# Reading an antibody interface on a Priestia helix-turn-helix regulator

The binder covers a largely helical surface of a helix-turn-helix transcriptional regulator from Priestia, where acidic and basic side chains mingle with a few hydrophobic ones. Every structure and binding outcome described here is computed, and none is measured.

Target sequence: MKEFKLRGKVVRMARILKSIKGRELADRTGISYRYLSKIELEERSVSVRNEFKLIREFRELGISEAELLALTLIVNYQKSEVQ

The starting binder is an antibody Fv: VH: EVQLQQSGAELVKPGASVKLSCTASGFTMTLQWIHWVKQRPEQGLEWIGRIFPYDSATKYDPKFQGKATITADTSSNTAYLQLSSLTSEDTAVYYCARSYANAYWGQGTTLTVSS VL: DIVLTQSQKFMSTSVGDRVSVTCKASQNVNSFLAWYQQKPGQSPKALIYSASNRISGVPDRFTGSGSGTDFTLTISNVQSEDLAEYFCQQSRSTPYTFGGGTKLEIK

Structure prediction before any mutation:
Amino acid sequence: MKEFKLRGKVVRMARILKSIKGRELADRTGISYRYLSKIELEERSVSVRNEFKLIREFRELGISEAELLALTLIVNYQKSEVQ
Amino acid sequence: EVQLQQSGAELVKPGASVKLSCTASGFTMTLQWIHWVKQRPEQGLEWIGRIFPYDSATKYDPKFQGKATITADTSSNTAYLQLSSLTSEDTAVYYCARSYANAYWGQGTTLTVSS
Amino acid sequence: DIVLTQSQKFMSTSVGDRVSVTCKASQNVNSFLAWYQQKPGQSPKALIYSASNRISGVPDRFTGSGSGTDFTLTISNVQSEDLAEYFCQQSRSTPYTFGGGTKLEIK
């Protein structure tokens, strides 16, 4: 994965698309549930290591990096529409 | 070319320990989940655990807690599986693997525990 | 632990046939199921991930289907090189578990 930063909103969207609870994703990645929750609310940034852990786990869950990029573009586009 | 090259066959006595290795070429394992899997002819495939070499985060099947220790050395691009207090039940082929979705499996290491 | 049951331990078929290998999970695994092929003397090779997504380079004759607890790997137009053992694996929750395998023999 290159050139896009994984947004917390995208993490939440992708997880929900695969019917994975926040606690399940935390367990799968080894990221604490409390910290993952803050990531999803975008109260904390995603570190490089946690970004890769999330991307690898999403790939295992059937969400490709291209699909994560597509979700990211949608989220960023909605933000750019704000006046 | 992506490869996982595993160490050679081992013949060991009961009660000993062994450390098996898995070296990556064609990619850097530092930011990848590396898994270990045990295979016995009549018992099939068993997931032992995994490691994220960057921070050495590990997860194990509880059945292998105390038996198996997974480590990694990012400078040599190598993951390790250490098995302790060996018994005949540990006789198996052991595989390392990267990511199940793009599964690159090592060639396997045969461990024989013989009295 | 989630138990995966492959009730067919052995299957025999002929080149050109269509065969289906089944896998039943003891609990809902959503679509988090993979299929592996292991030819004699070789390490496992992934065929299907996420129930139905074919790994790049795997022939179109391999098709994965199902969700929840019931899954099927279908091999259409079986070829002689498909002689192998086939395993399912769930990745819904750790420990990740495998089915007992189905050995496919070609007459």
């Amino acid at each position: 994965m290159k050139e896009f930063k994984l947004r917390g909103k995208v993490v939440r969207m992708a997880r929900i698309l695969k019917s994975i609870k926040g606690r399940e994703l935390a367990d799968r990645t080894g990221i604490s549930y409390r910290y993952l929750s803050k990531i999803e609310l975008e109260e904390r940034s995603v570190s490089v290591r946690n970004e890769f852990k999330l991307i690898r786990e999403f790939r295992e869950l059937g969400i490709s990096e291209a699909e994560l990029l597509a979700l990211t573009l949608i989220v960023n586009y909605q933000k750019s529409e704000v006046q | 070319e992506v490869q996982l090259q595993q160490s050679g066959a081992e013949l060991v006595k009961p009660g000993a320990s062994v450390k098996l290795s898995c070296t990556a070429s064609g990619f850097t394992m530092t930011l990848q989940w590396i898994h270990w899997v045990k295979q016995r002819p009549e018992q099939g495939l068993e997931w032992i655990g995994r490691i994220f070499p960057y921070d050495s985060a590990t997860k194990y099947d509880p059945k292998f807690q105390g038996k198996a220790t997974i480590t990694a050395d990012t400078s040599s691009n190598t993951a390790y599986l250490q098995l302790s207090s060996l018994t005949s039940e540990d006789t198996a082929v052991y595989y390392c693997a990267r990511s199940y979705a793009n599964a690159y499996w090592g060639q396997g290491t045969t461990l024989t525990v013989s009295s | 632990d989630i138990v995966l049951t492959q009730s067919q331990k052995f299957m025999s078929t002929s080149v050109g046939d269509r065969v289906s290998v089944t896998c039943k999970a003891s609990q809902n695994v959503n679509s988090f199921l993979a299929w592996y092929q292991q030819k004699p003397g070789q390490s496992p090779k992934a065929l299907i991930y996420s129930a139905s997504n074919r790994i790049s380079g795997v022939p179109d004759r391999f098709t994965g289907s199902g969700s929840g607890t019931d899954f099927t790997l279908t091999i259409s137009n079986v070829q002689s090189e498909d002689l192998a053992e086939y395993f399912c694996q769930q990745s819904r929750s750790t420990p990740y578990t495998f089915g007992g395998g189905t050995k496919l023999e070609i007459k």

Numbering runs sequentially along each chain. Binder residues are marked heavy or light, and all others belong to the target. Each mutant is built on the best design so far, called the reference, and compared with it.

## Heavy Asp55Pro

What is the verdict on heavy Asp55Pro: a help, a hindrance, or neither?

Prediction: A hindrance. In CDR-H2, the aspartate forms salt bridges with target Arg49 and Lys53. Proline removes that charge and restricts the backbone, and either could matter. The mutant cannot be placed reliably on the target, so its contacts are unknown.

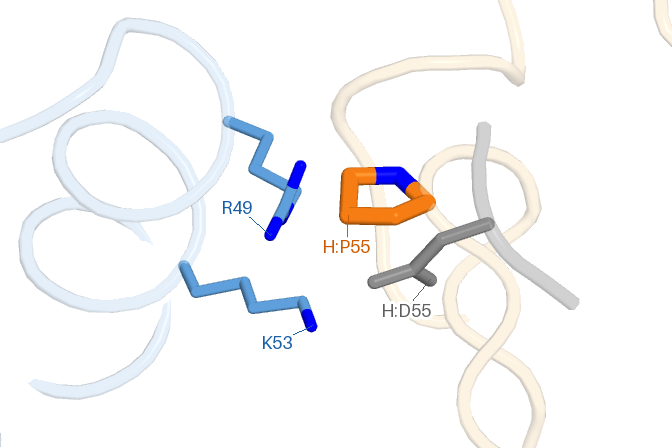
Heavy Asp55Pro overlaid on the earlier pose near Arg49 and Lys53, with the old side chain gray, the new one orange and target residues blue. Each close-up shows one of several predicted models, with close polar atoms joined by dashes; a bond that most other predictions lack is treated as absent in the text.

## Heavy Gln32Val and heavy Tyr100His

How does affinity change with heavy Gln32Val and heavy Tyr100His?

Prediction: It falls sharply. The CDR-H1 glutamine hydrogen-bonds to target Arg56, which a valine side chain cannot do. The CDR-H3 tyrosine bonds to Glu60 through its backbone. No dependable pose emerges, and the blame cannot be divided between the swaps.

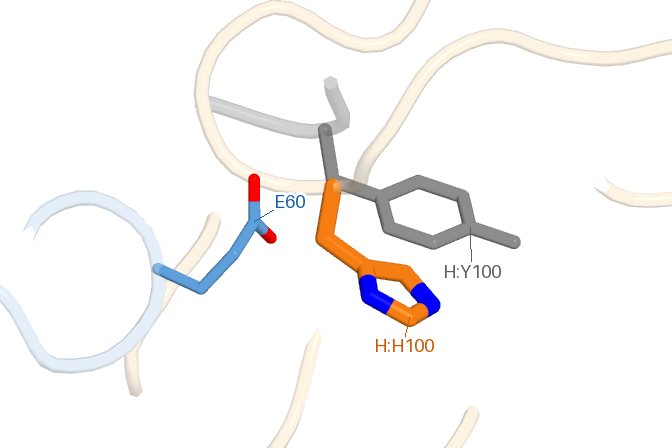
Heavy Tyr100His beside target Glu60.

## Light Phe32Tyr

Is light Phe32Tyr an upgrade?

Prediction: No, more of a sidegrade. The CDR-L1 phenylalanine rests against target Ile20 and Leu61. Tyrosine keeps Leu61 and hydrogen-bonds to the Lys18 backbone but gives up Ile20, apparently an even trade. The reference keeps phenylalanine.

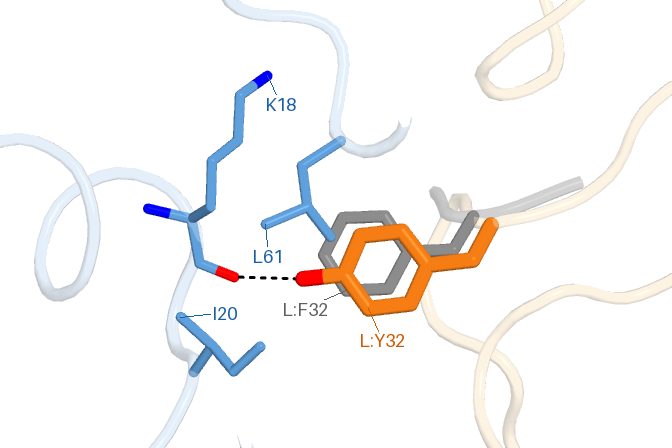
Light Phe32Tyr with target Lys18, Ile20 and Leu61.

## Heavy Arg50Ile and heavy Ala57Lys

Do heavy Arg50Ile and heavy Ala57Lys improve on the reference?

Prediction: No, they are a step backward. Both sit in CDR-H2. The arginine pairs with target Glu57 and hydrogen-bonds to the Arg28 backbone, roles isoleucine cannot fill. The alanine only grazes Lys53, where a lysine could meet repulsion. The mutant's pose is too uncertain to support either explanation.

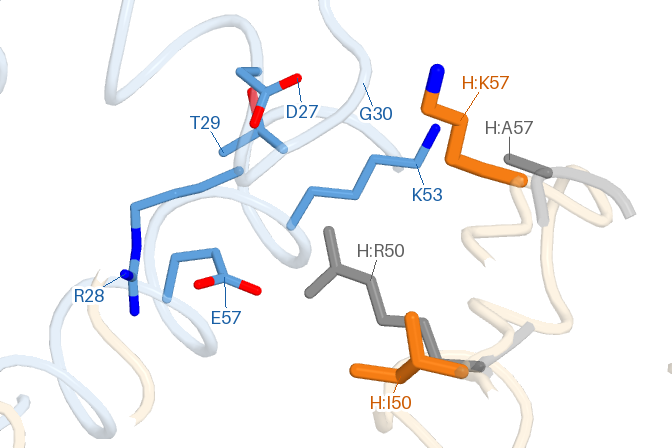
Heavy Arg50Ile and heavy Ala57Lys overlaid on the earlier pose near target Asp27, Arg28, Lys53 and Glu57.

## Heavy Ala101Ile

Does heavy Ala101Ile compromise recognition of the target?

Prediction: No, recognition is about the same. The CDR-H3 alanine touches target Arg59 and bonds to Glu60 through its backbone. Isoleucine instead leans on Glu60, while heavy Phe52 picks up target Arg49. The extra bulk seems tolerated but unrewarded, and alanine stays.

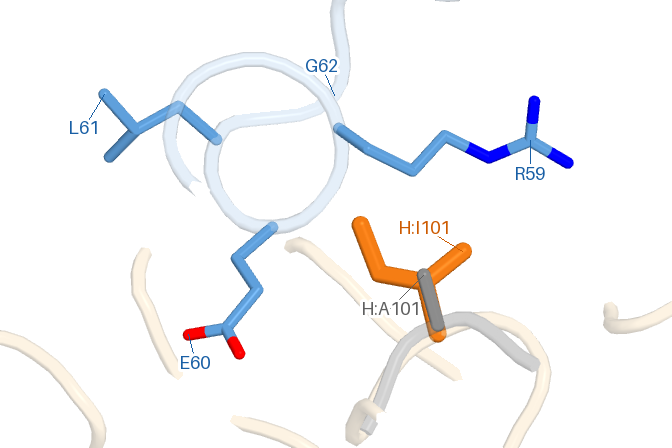
Heavy Ala101Ile with target Arg59, Glu60, Leu61 and Gly62.

## Heavy Arg50Thr

Does heavy Arg50Thr improve the fit at the interface?

Prediction: No, binding worsens. This swap stands alone, so the arginine itself matters. Short, neutral threonine probably cannot replace its links to target Glu57 and the Arg28 backbone, although there is no trustworthy pose to check.

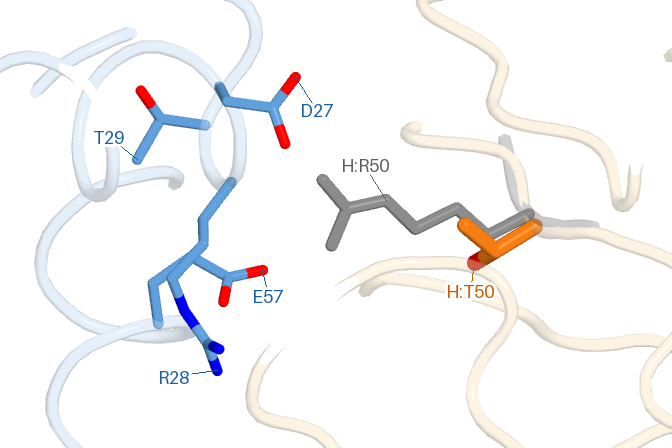
Heavy Arg50Thr overlaid on the earlier pose near target Asp27, Arg28, Thr29 and Glu57.

## Heavy Leu31Phe and light Ser91Tyr

Are heavy Leu31Phe and light Ser91Tyr a help, a hindrance, or neither?

Prediction: A help, and this mutant becomes the reference. In CDR-H1, phenylalanine lies against target Phe52 as leucine did, while its backbone hydrogen bond moves from Arg56 to Arg59. In CDR-L3, tyrosine preserves serine's backbone bond to Arg28. Light Asn30 gains a bond to the Ser19 backbone, and heavy Trp33 leaves Lys53. Aromatic packing may contribute, but neither swap can claim the gain alone.

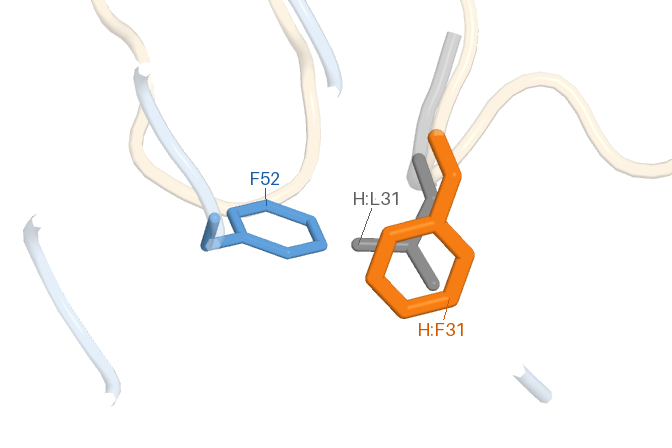
Heavy Leu31Phe beside target Phe52, with the old binder overlaid on the new pose.

## Heavy Ala57Glu

What happens to affinity with heavy Ala57Glu?

Prediction: It falls. The alanine, which here just brushes target Arg56, gives way to a salt bridge with Lys53. Heavy Lys59 gains a bond to the Asp27 backbone and light Phe32 meets Arg28, but light Asn30 loses Ser19. These contacts do not readily explain the decline. Perhaps the new ion pair fails to repay the cost of stripping water from its charges.

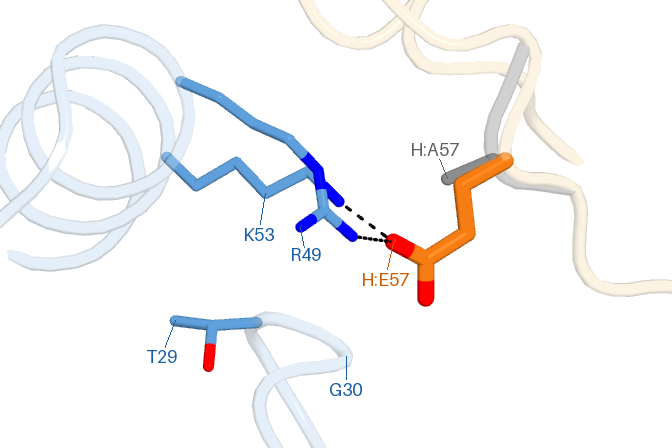
Heavy Ala57Glu near target Arg49 and Lys53, with the old binder overlaid on the new pose.

## Heavy Trp33Tyr and light Thr94Phe

Is the pairing of heavy Trp33Tyr and light Thr94Phe an upgrade?

Prediction: Yes, an upgrade, and both swaps enter the reference. The CDR-H1 tryptophan packs against target Arg56 and Glu60 and bonds to the Arg56 backbone. Tyrosine packs against Arg56 and Glu57 and hydrogen-bonds to Glu57. In CDR-L3, threonine has no lasting contact, whereas phenylalanine covers Asp27 and Arg28, though light Arg92 stops packing against Glu24. A hydroxyl suits a carboxylate and a ring can lie along arginine, so either swap could help.

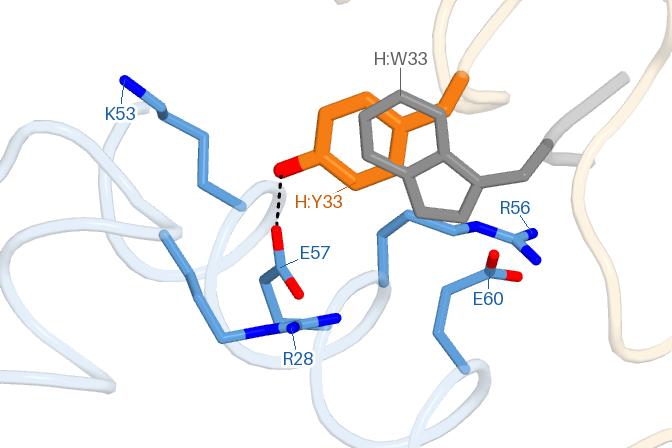
Heavy Trp33Tyr among target Arg28, Lys53, Arg56, Glu57 and Glu60.

## Heavy Arg50Lys

Is heavy Arg50Lys an improvement over the reference?

Prediction: No, it is a step backward. Lysine keeps the salt bridge to target Glu57 and no longer sits close to the like charge of Arg28, and heavy Ser99 gains packing against Glu60. However, the bond to the Arg28 backbone disappears. Charge alone seems insufficient here: arginine's broad guanidinium group probably serves both partners more easily.

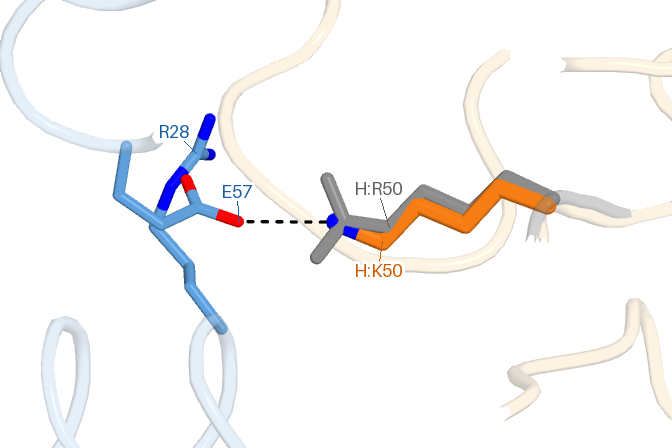
Heavy Arg50Lys with target Arg28 and Glu57.

## Heavy Tyr100Ala

Does heavy Tyr100Ala compromise recognition?

Prediction: No, recognition improves greatly, making this the new reference. The tyrosine engages target Glu60 through its backbone, with no steady role for its ring. Alanine packs directly against Glu60, as heavy Tyr33 now does too, while heavy Ala101 lets go of Arg59. Removing the ring plausibly lets the binder settle more snugly around Glu60.

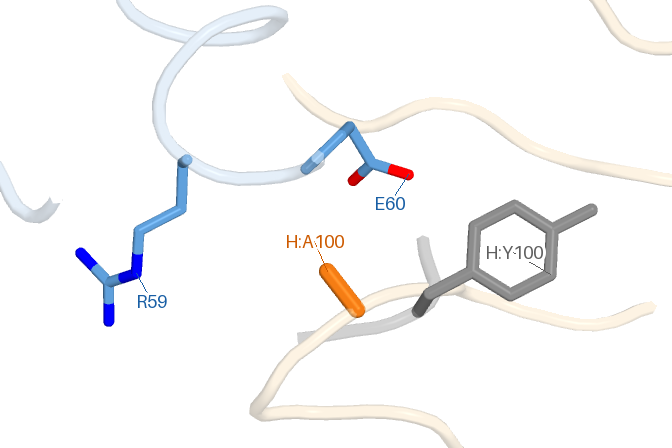
Heavy Tyr100Ala with target Arg59 and Glu60.

## Heavy Gln32Glu and heavy Ser99Asp

Do heavy Gln32Glu and heavy Ser99Asp improve complementarity?

Prediction: No, binding worsens. The glutamate replaces a hydrogen bond to target Arg56 with salt bridges to Arg56 and Arg59. In CDR-H3, the aspartate also pairs with Arg59, but puts negative charge beside Glu60, which the serine hydrogen-bonds. Heavy His35 and heavy Arg50 reach Glu60, while heavy Arg98 nears the like charge of Arg59.

Packing is also lost between heavy Phe52 and target Arg56, heavy Tyr54 and target Phe52, and heavy Lys59 and target Asp27. Repulsion and looser packing may outweigh the new ion pairs.

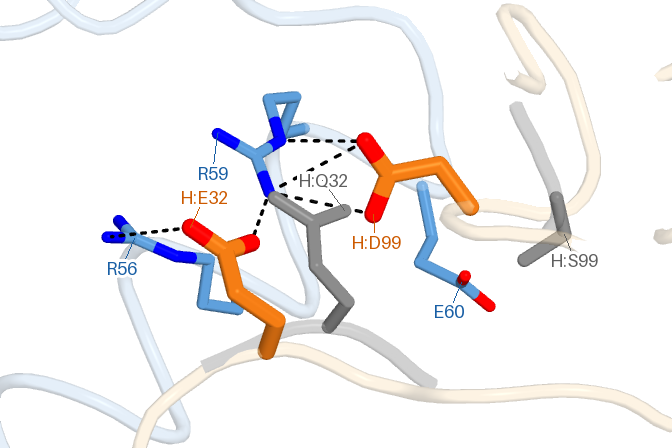
Heavy Gln32Glu and heavy Ser99Asp with target Arg56, Arg59 and Glu60.

## Heavy Gln32Glu and heavy Arg50Lys

What is the verdict on heavy Gln32Glu with heavy Arg50Lys?

Prediction: A major hindrance. Glutamate again pairs with target Arg56 and Arg59, and this time lysine holds both Glu57 and the Arg28 backbone. Yet heavy Tyr33, heavy Phe52 and heavy Tyr54 lose their packing against target Glu60, Arg56 and Phe52, respectively. Satisfying polar partners seems not to make up for that.

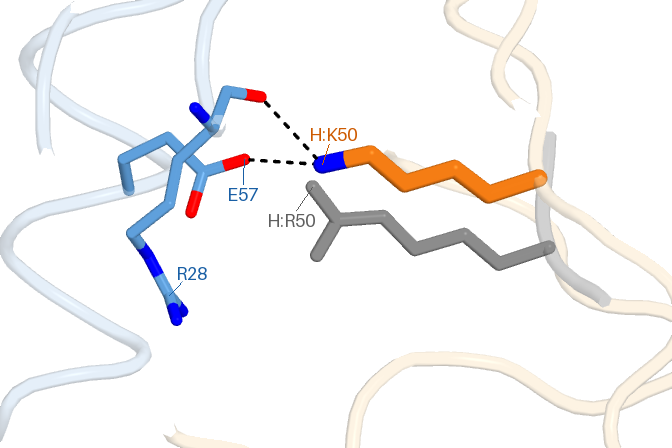
Heavy Arg50Lys beside target Arg28 and Glu57.

## Heavy Thr28Ser and heavy Ala57Glu

How does affinity respond to heavy Thr28Ser and heavy Ala57Glu?

Prediction: It falls steeply. Neither threonine nor serine at this CDR-H1 position holds a steady target contact. Glutamate again turns alanine's marginal contact into a salt bridge with target Lys53. Packing shifts around Arg59 and Glu60, with heavy Ala100 losing Glu60, while heavy Tyr54 and heavy Lys59 stop packing against target Phe52 and Asp27. The earlier single swap casts suspicion on glutamate, but serine could act indirectly.

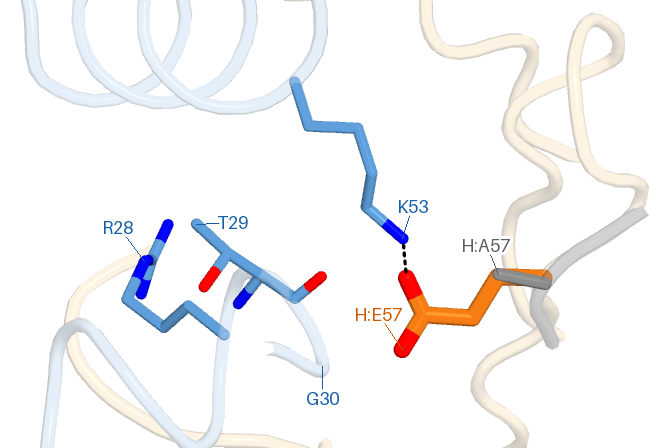
Heavy Ala57Glu with target Arg28, Thr29, Gly30 and Lys53.

## Heavy Ser99Asp

Is heavy Ser99Asp an upgrade on its own?

Prediction: No, a large downgrade. Serine's hydrogen bond to target Glu60 becomes a close approach of like charges. Aspartate pairs with Arg59, and heavy Gln32 and heavy Arg50 gain contacts, but heavy Phe52, heavy Tyr54 and heavy Lys59 again lose packing. A neutral hydroxyl appears to suit Glu60 much better.

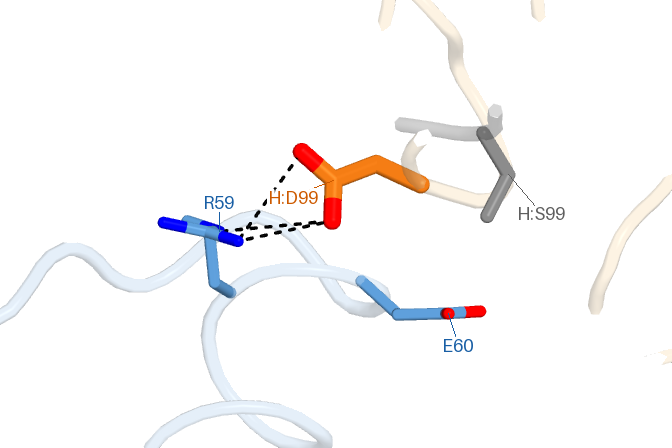
Heavy Ser99Asp with target Arg59 and Glu60.

## Heavy Gln32Glu

Does heavy Gln32Glu alone improve on the reference?

Prediction: No, it is a long step backward. Salt bridges to target Arg56 and Arg59 replace glutamine's hydrogen bond, and heavy Arg50, light Phe32 and light Tyr49 gain contacts. But heavy Ser99 loses its bond to Glu60, and heavy Tyr54 and heavy Lys59 lose packing, suggesting that the charge unsettles the wider fit. This swap and heavy Ser99Asp each fare worse alone than together, which the contacts do not clearly explain.

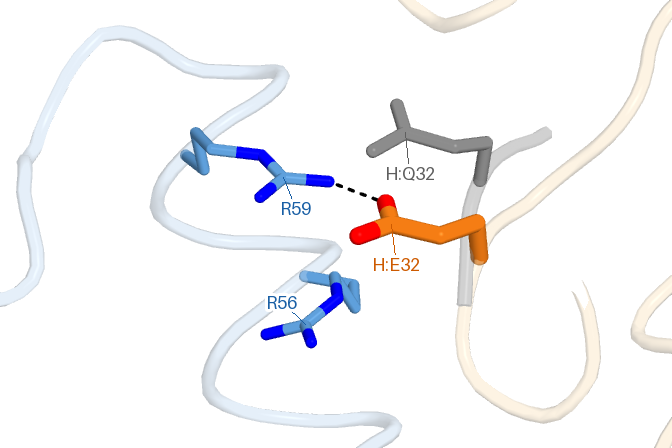
Heavy Gln32Glu with target Arg56 and Arg59.

## The resulting design

The best design carries heavy Leu31Phe, heavy Trp33Tyr, heavy Tyr100Ala, light Ser91Tyr and light Thr94Phe. It is predicted to bind far better than the start, and its interface is modelled with confidence.

Final sequence: VH: EVQLQQSGAELVKPGASVKLSCTASGFTMTFQYIHWVKQRPEQGLEWIGRIFPYDSATKYDPKFQGKATITADTSSNTAYLQLSSLTSEDTAVYYCARSAANAYWGQGTTLTVSS VL: DIVLTQSQKFMSTSVGDRVSVTCKASQNVNSFLAWYQQKPGQSPKALIYSASNRISGVPDRFTGSGSGTDFTLTISNVQSEDLAEYFCQQYRSFPYTFGGGTKLEIK

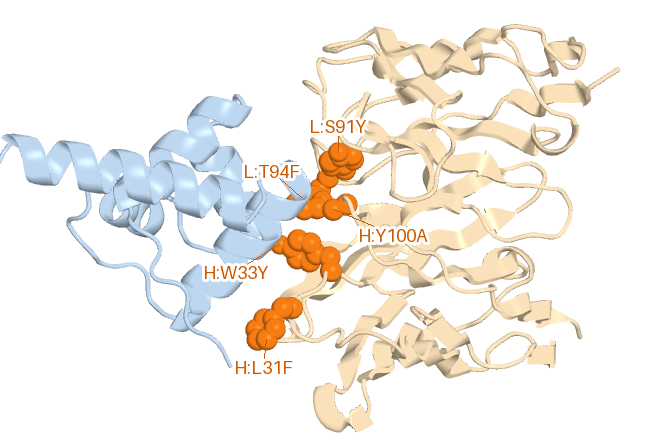
The whole final complex, with the target pale blue, the binder pale orange and the side chains that differ from the start as orange spheres.

## What this target wants from a binder

The predictions favor small, neutral side chains around target Glu60: heavy Ser99 to hydrogen-bond and heavy Ala100 to pack. They also favor heavy Gln32 facing Arg56, heavy Arg50 spanning Glu57 and the Arg28 backbone, and heavy Asp55 beside Lys53.

Aromatic residues surround these polar contacts. Heavy Phe31 meets target Phe52, heavy Tyr33 engages Arg56, Glu57 and Glu60, and light Tyr91 and light Phe94 meet Arg28, the former through its backbone. Those rings are supported only as paired swaps. Light position 32 accepts phenylalanine or tyrosine against Leu61.

The predictions disfavor proline at heavy 55, the tested replacements for heavy Arg50, and acids at heavy 32, 57 or 99. Each of those acids forms a modelled salt bridge yet lowers predicted binding, often as heavy Tyr54 loses its packing against target Phe52. On this surface, a new ion pair is a poor guide unless the surrounding fit survives.